# A minibinder against a response regulator receiver domain

The binder covers a patch of a response regulator receiver domain-containing protein where a leucine-rich helix lies beside a proline-containing loop and the start of another helix. Acidic and polar residues border this largely nonpolar surface.

Target sequence: MTTETKINEKRKHRCVIVDDDPLLVELLEAYINDTPELTLVGSFNNASEAIQILSHEQKIDFLFLDIKMNGISGIEAAIKLRDTVKYLIFITAYSQYAMDAHQVNADQYLLKPVSYSKFISCLNGLLEKNNRQQRLS

Starting binder, 63 residues: MEENLTPEERRKLLILLILAYRKYVRAGIMTRPELDEAQDAFEEGGEEAFEEEIERILERKAQ

Folding the sequences together gives this model.
């Protein structure tokens, strides 16, 4: 074993999408597939199913969650999933729910449709913040 | 006419356009920021503005 044990392989970040709009799911899947640092580990168009399945999942790095869905709301899903995910990102058509997103400690709140540049800028910002915190701790 | 689209229908149309032109970005024919510019144009003037911005981008690249 050498003293230069560098980790040259970057860990892919595990992403989950929960949104009952199939076109938004397709868009976010495309963005994730276009980004080598990310891997999609689940997509759900039903918040209740996502909660049931994700409660048994290991580490989720990014959860992309819609607020207004049929059935239970994204705010309710966020409450149940907050401790399961590292970064909680709301992507929604509605600006009026920003206060609700703050109450569940969402890491970001983005309006649909999000551009690829905005998507990447959001994720890079969260990753850079985490990296600085890890170096300091 | 086109201005009678609901907000949901407008978002759906824009997503379809982004997905359709994503292949041009993957092929290197345009850049991601350029597609984002067309997305901004859609927000200002709908599908026609989007397509005009795409055409402008492609003409610039061909010169």
């Amino acid at each position: 074993m050498t003293t230069e044990t560098k980790i040259n392989e970057k860990r892919k970040h595990r992403c989950v999408i929960v949104d009952d709009d199939p076109l938004l799911v397709e868009l976010l899947e495309a963005y994730i597939n276009d980004t080598p640092e990310l891997t999609l580990v689940g997509s759900f168009n039903n918040a209740s199913e996502a909660i049931q399945i994700l409660s048994h999942e290991q580490k989720i790095d990014f959860l992309f969650l819609d607020i207004k869905m049929n059935g239970i709301s994204g705010i309710e899903a966020a409450i149940k999933l907050r401790d399961t995910v590292k970064y909680l990102i709301f992507i929604t058509a509605y600006s009026q729910y920003a206060m609700d997103a703050h109450q569940v400690n969402a890491d970001q709140y983005l309006l649909k449709p999000v551009s690829y540049s905005k998507f990447i800028s959001c994720l890079n910002g969260l990753l850079e913040k985490n990296n600085r915190q890890q170096r300091l701790s | 006419m086109e201005e009678n689209l609901t907000p949901e229908e407008r978002r759906k149309l824009l997503i379809l356009l982004i997905l359709a032109y994503r292949k041009y970005v993957r092929a290197g024919i345009m850049t991601r920021p350029e597609l984002d510019e067309a997305q901004d144009a859609f927000e200002e003037g709908g599908e026609e503005a989007f397509e005009e911005e795409i055409e402008r981008i492609l003409e610039r690249k061909a010169q």

The binder's first helix lies across the target's Leu23, Leu24, Leu27 and Pro113, and its second reaches the target's Ser115, Tyr116 and Ser117. All structures here are computed, as are the binding verdicts drawn from them; nothing is measured. Each mutant is built on the baseline, the best design so far, and compared with it.

## 1. Ile15Met

The Ile15Met mutant is predicted to bind less tightly than the baseline. The binder's Ile15 sits against the target's Leu23, Leu24 and Leu27, whereas with methionine the complex cannot be modelled reliably. This leucine cluster may suit a compact, branched side chain better than a long, flexible one. Ile15 stays.

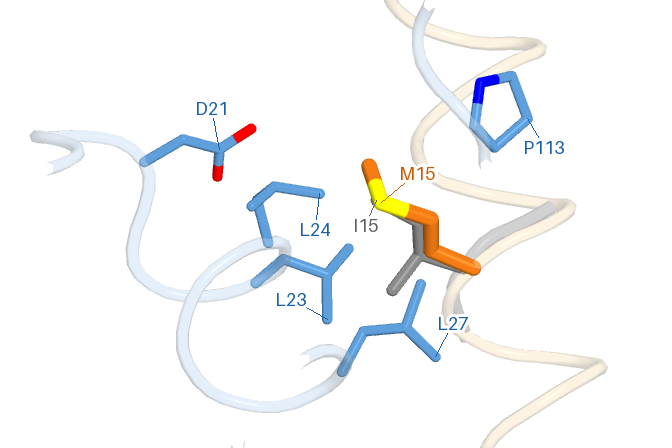
Ile15Met near the target's Leu23, Leu24 and Leu27, with the old side chain gray, the new one orange and target residues blue. Each close-up shows one of several predicted models, with close polar atoms joined by dashes; some don't hold up in repeat predictions, and the text doesn't count them.

## 2. Leu16Glu

Leu16Glu looks like neither a better nor a worse binder in the prediction. Both side chains touch the target's Leu23. Glutamate's methylenes can probably supply that contact while its charge faces water. The baseline is unchanged.

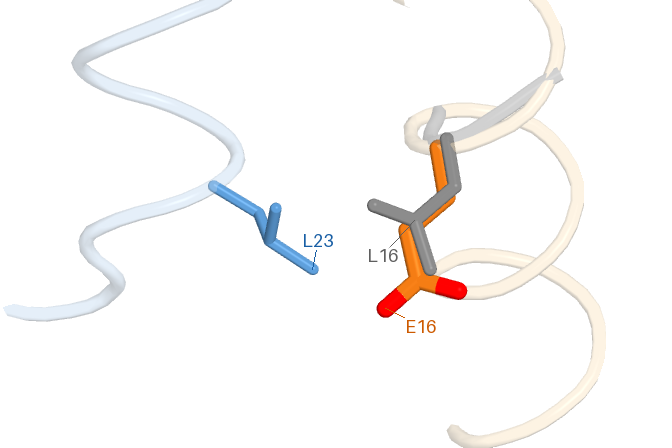
Leu16Glu beside the target's Leu23.

## 3. Arg11Phe + Leu14Ile

With Arg11Phe + Leu14Ile, predicted binding stays put. The binder's Phe11 keeps arginine's contacts with the target's Lys112 and Pro113 but trades Ala93 for Leu24, and Ile14 meets Pro113 as leucine does. Elsewhere, the binder's Lys12 gains a salt bridge to the target's Asp21, and its Asp36 a hydrogen bond to the target's Tyr116 backbone. These additions bring no net benefit, and neither change is kept.

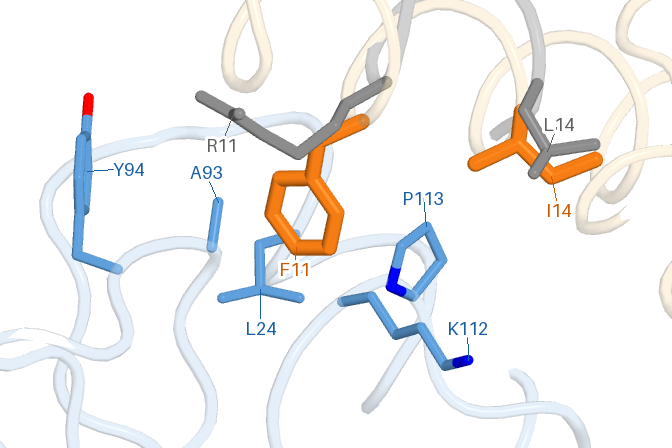
Arg11Phe + Leu14Ile with the target's Leu24, Ala93, Lys112 and Pro113.

## 4. Leu14Gln + Arg32His

With Leu14Gln + Arg32His included, the binder is expected to outbind the baseline. Gln14 still touches the target's Pro113, although the binder's Arg11 loses that contact. His32 remains against the target's Tyr116 but gives up arginine's salt bridge to the target's Asp34. The contacts do not explain the gain, and neither change can be credited separately. Both enter the baseline.

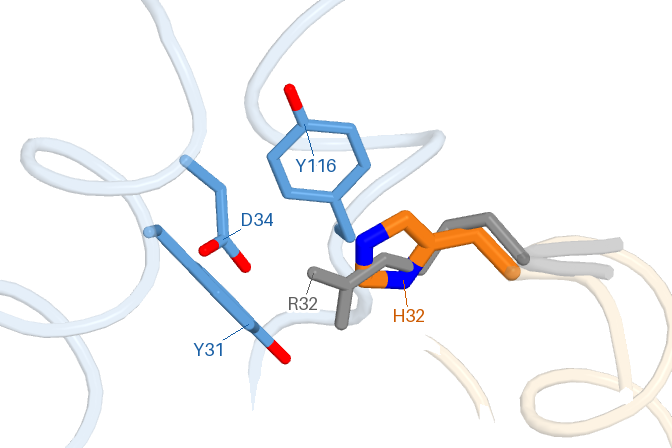
Arg32His with the target's Tyr31, Asp34 and Tyr116.

## 5. Leu16Asp

Leu16Asp is predicted to bind about as well as the baseline. The short aspartate only grazes the target's Leu23, while the binder's Arg11 regains the target's Pro113. Together with the glutamate result, this suggests that position 16 contributes little through nonpolar contact. The change is set aside.

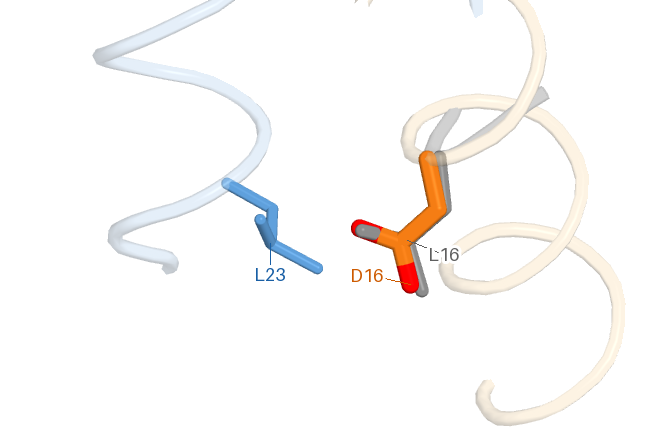
Leu16Asp beside the target's Leu23.

## 6. Ile15Asp + Arg22Tyr + His32Phe

For Ile15Asp + Arg22Tyr + His32Phe, the computed verdict is destabilizing for binding. Asp15 hardly reaches the target's Leu23 and Leu27. Tyr22 still rests on the target's Ala30 but loses arginine's hydrogen bond to that backbone and its salt bridge to the target's Asp34.

Phe32 spreads beyond the target's Tyr116 to Ala30, Tyr31 and Asp34, and the binder's Pro33 also meets Tyr116. Placing a charge among the leucines plausibly outweighs these additions, though no change is isolated. All are dropped.

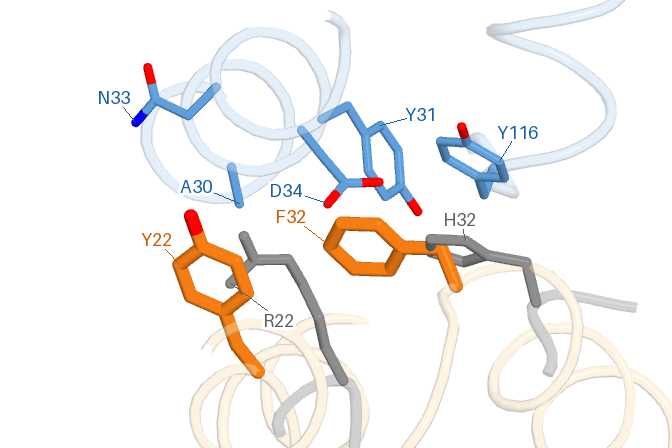
His32Phe and Arg22Tyr with the target's Ala30, Tyr31, Asp34 and Tyr116.

## 7. Leu16Tyr + Arg22Ala + Asp36Tyr

The Leu16Tyr + Arg22Ala + Asp36Tyr complex is predicted to be far weaker than the baseline. No dependable binding arrangement emerges, so the new contacts are unknown. Alanine cannot reproduce Arg22's bonds to the target's Ala30 and Asp34, and tyrosine replaces the carboxylate that bonds to the target's Ser117. Either loss could matter, as could the added bulk beside the target's Leu23. The baseline stands.

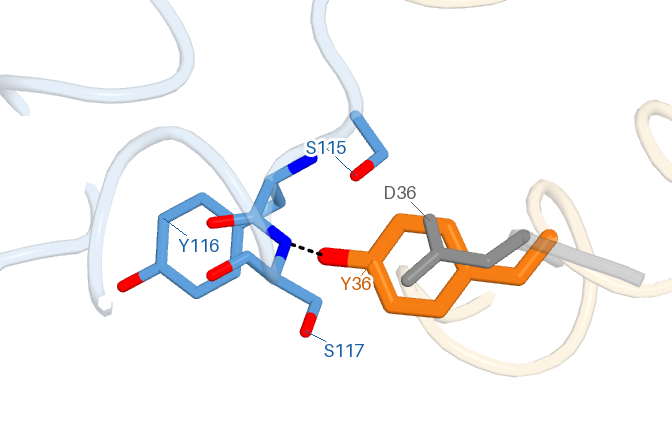
Asp36Tyr with the target's Ser115, Tyr116 and Ser117.

## 8. Arg22His

Arg22His looks like a better binder in the model. Histidine stays against the target's Ala30, gives up the bond to its backbone, and replaces the salt bridge to the target's Asp34 with a hydrogen bond. A compact polar ring may satisfy that aspartate with less loss of flexibility than arginine. His22 joins the baseline.

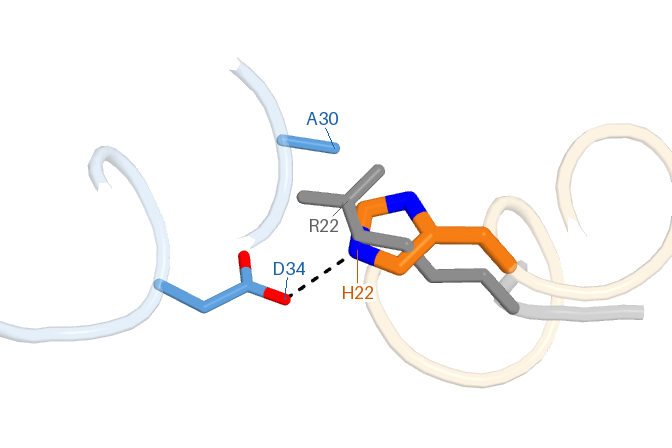
Arg22His with the target's Ala30 and Asp34.

## 9. Ile18Leu

With Ile18Leu, predicted binding goes down. Both isomers touch the target's Leu27, so the contacts alone do not explain the loss. The position of the side-chain branch may matter to the fit. Ile18 is retained.

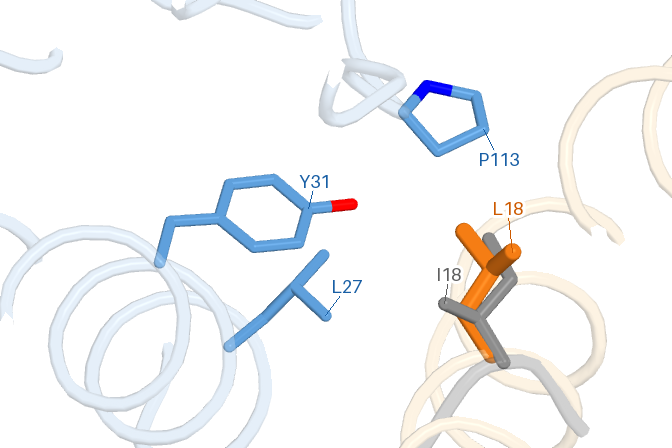
Ile18Leu with the target's Leu27, Tyr31 and Pro113.

## 10. Leu16Glu

Carrying Leu16Glu, the binder is expected to track the current baseline closely. Glutamate again preserves the contact with the target's Leu23, so its tolerance holds with Gln14, His22 and His32 in the binder. The change is not adopted here.

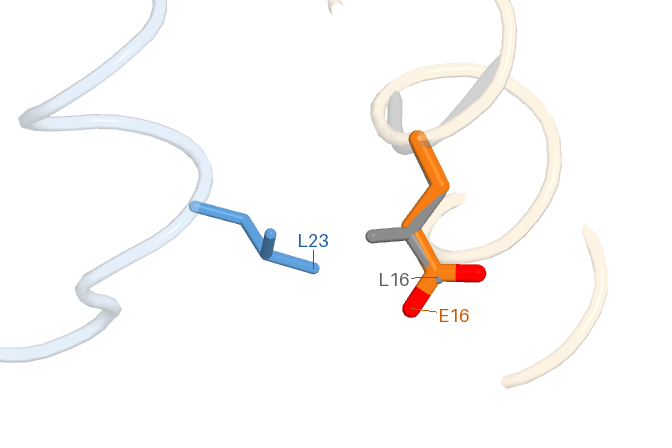
Leu16Glu next to the target's Leu23.

## 11. Arg11Leu + Ile18Val + Leu19Ala

Arg11Leu + Ile18Val + Leu19Ala is predicted to bind far worse. Leu11 adds the target's Pro113 to its Ala93 and Lys112 contacts, and Val18 still meets the target's Leu27. Ala19, however, loses the target's Glu26 and only brushes Leu27. The binder's Lys12 and Ile15 also lose the target's Leu23 and Leu27, respectively. Shrinking neighboring side chains probably leaves the nonpolar center underfilled. None of the changes is kept.

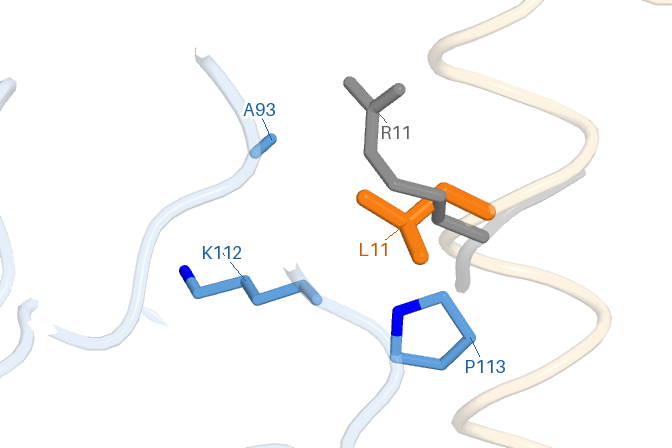
Arg11Leu with the target's Ala93, Lys112 and Pro113.

## 12. Leu16Glu + Gln39Phe + Glu44Ala

For Leu16Glu + Gln39Phe + Glu44Ala, the computed verdict is stabilizing for binding. Where the binder's Gln39 reaches only the target's Ser115, Phe39 lies along Pro113, Val114 and Ser115. Glu16 keeps the target's Leu23, position 44 has no lasting target contact before or after, and the binder's His32 now also rests against the target's Asp34.

Since Leu16Glu alone is neutral, an aromatic ring covering the loop is the likeliest explanation, although an indirect effect of Ala44 cannot be excluded. All three changes enter the baseline.

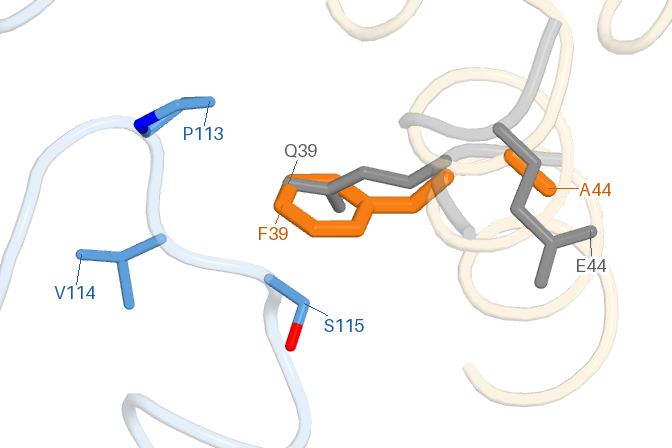
Gln39Phe + Glu44Ala, with the target's Pro113, Val114 and Ser115.

## 13. Gln14Asn + Phe39Met + Ile54Met

The Gln14Asn + Phe39Met + Ile54Met complex is modelled as less tight than the baseline. Asn14 still touches the target's Pro113, but Met39 does not settle on the loop. Position 54, in the binder's third helix, has no persistent target contact either way. The binder's Arg11 and Ile15 lose the target's Pro113, and its Asp36 loses the bond to the target's Tyr116 backbone. Removing the ring may loosen this whole side. The mutant is discarded.

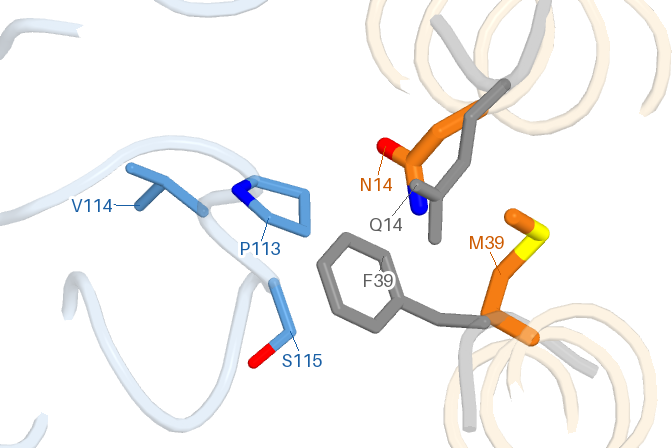
Phe39Met and Gln14Asn with the target's Pro113, Val114 and Ser115.

## 14. Arg11Pro + Ile18Tyr + Phe39Ile

Arg11Pro + Ile18Tyr + Phe39Ile looks like a much worse binder in the prediction. Pro11 gives up the target's Ala93, Lys112 and Pro113, and may disturb the binder's first helix. Ile39 also loses hold of the loop. Tyr18 reaches the target's Tyr31 as well as Leu27, but the binder's His32 loses Tyr31 and its Ile15 loses Pro113. Uncovering the loop from both helices is a plausible cause. The baseline remains.

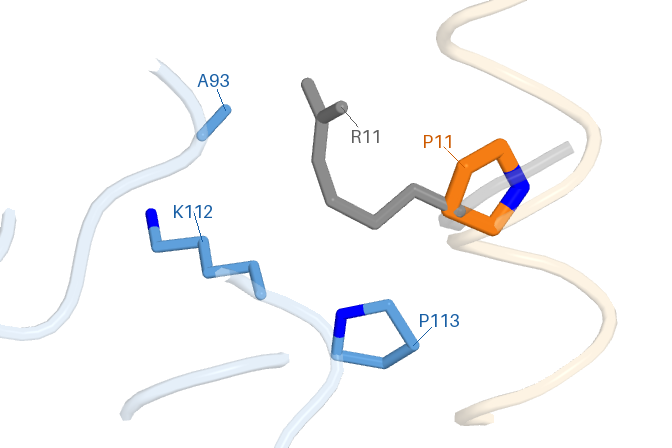
Arg11Pro with the target's Ala93, Lys112 and Pro113.

## 15. Gln14Glu + Leu19Met + Phe39Met

With Gln14Glu + Leu19Met + Phe39Met, predicted binding drops sharply. Glu14 keeps the target's Pro113 and Met19 keeps its Glu26 and Leu27, while Met39 retains only its Ser115. The missing ring may contribute, but the contacts do not explain why the loss exceeds that of mutant 13. A charge beside the proline or a more flexible residue at 19 could add to it. Nothing is carried forward.

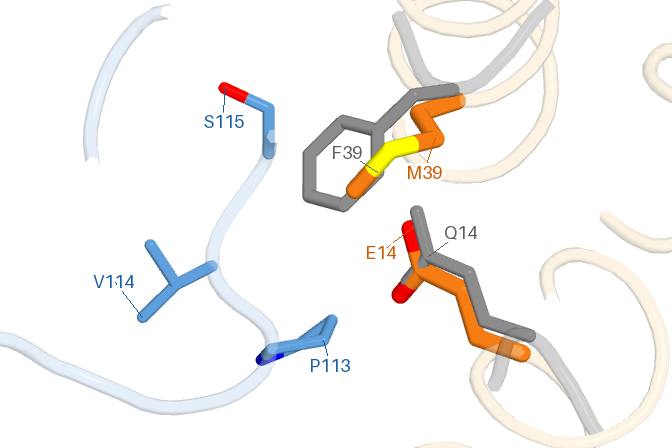
Phe39Met and Gln14Glu with the target's Pro113, Val114 and Ser115.

## 16. Arg11Ile + Leu19Tyr + Phe39Pro

With Arg11Ile + Leu19Tyr + Phe39Pro, the binder is expected to fall far short of the baseline. Ile11 preserves the contacts with the target's Ala93, Lys112 and Pro113. Tyr19 adds the target's Leu23 and a hydrogen bond to its Glu26, yet the binder's Lys12 loses Leu23 and its Ile15 loses Leu27, perhaps because the larger ring displaces the helix. Pro39 comes away from the loop and may distort the second helix. These changes are dropped.

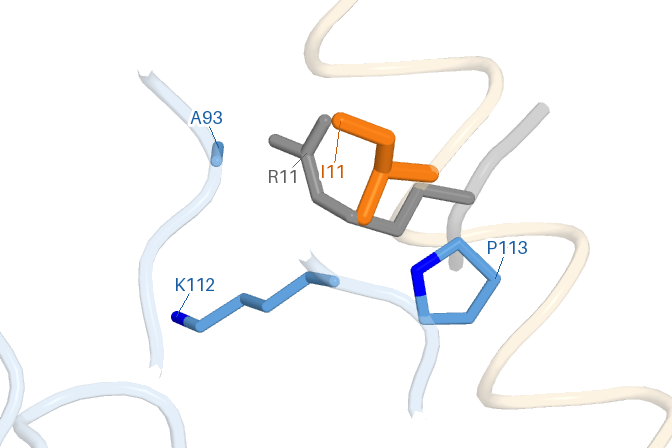
Arg11Ile with the target's Ala93, Lys112 and Pro113.

## The resulting design

The best design is mutant 12, which carries Leu14Gln + Leu16Glu + Arg22His + Arg32His + Gln39Phe + Glu44Ala relative to the start. It is predicted to bind far better than the starting binder, with a confidently modelled interface.

Final sequence: MEENLTPEERRKLQIELILAYHKYVRAGIMTHPELDEAFDAFEAGGEEAFEEEIERILERKAQ

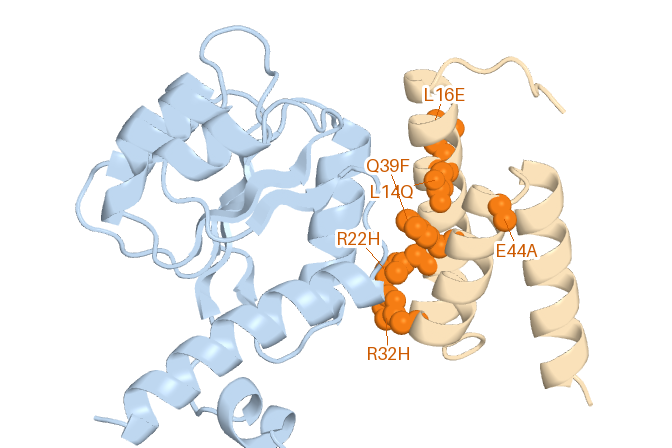
The whole final complex, with the target pale blue, the binder pale orange and side chains that differ from the start as orange spheres.

## What this target wants

The predictions favor branched, nonpolar side chains over the target's Leu23, Leu24 and Leu27, supplied by the binder's Ile15, Ile18 and Leu19. Even conservative changes at 15 and 18 weaken predicted binding, while the evidence for Leu19 comes only from combined changes.

Along the target's Pro113 to Ser115, they favor phenylalanine at binder position 39, supported by Arg11 and Gln14 at Pro113. Every mutant replacing Phe39 fares worse, though each carries other changes. Near the target's Asp34 they favor compact polar rings: His22, which helps by itself, and His32, which arrives together with Gln14. The binder's Asp36 supplies hydrogen bonds to the target's Tyr116 and Ser117 but is never tested alone.

Binder position 16 accepts acidic residues, and position 11 tolerates phenylalanine alongside Ile14. The predictions argue against charge or methionine at 15, smaller or bulkier residues at 18 and 19, proline in the contacting helices, and removing the ring that covers the target's loop.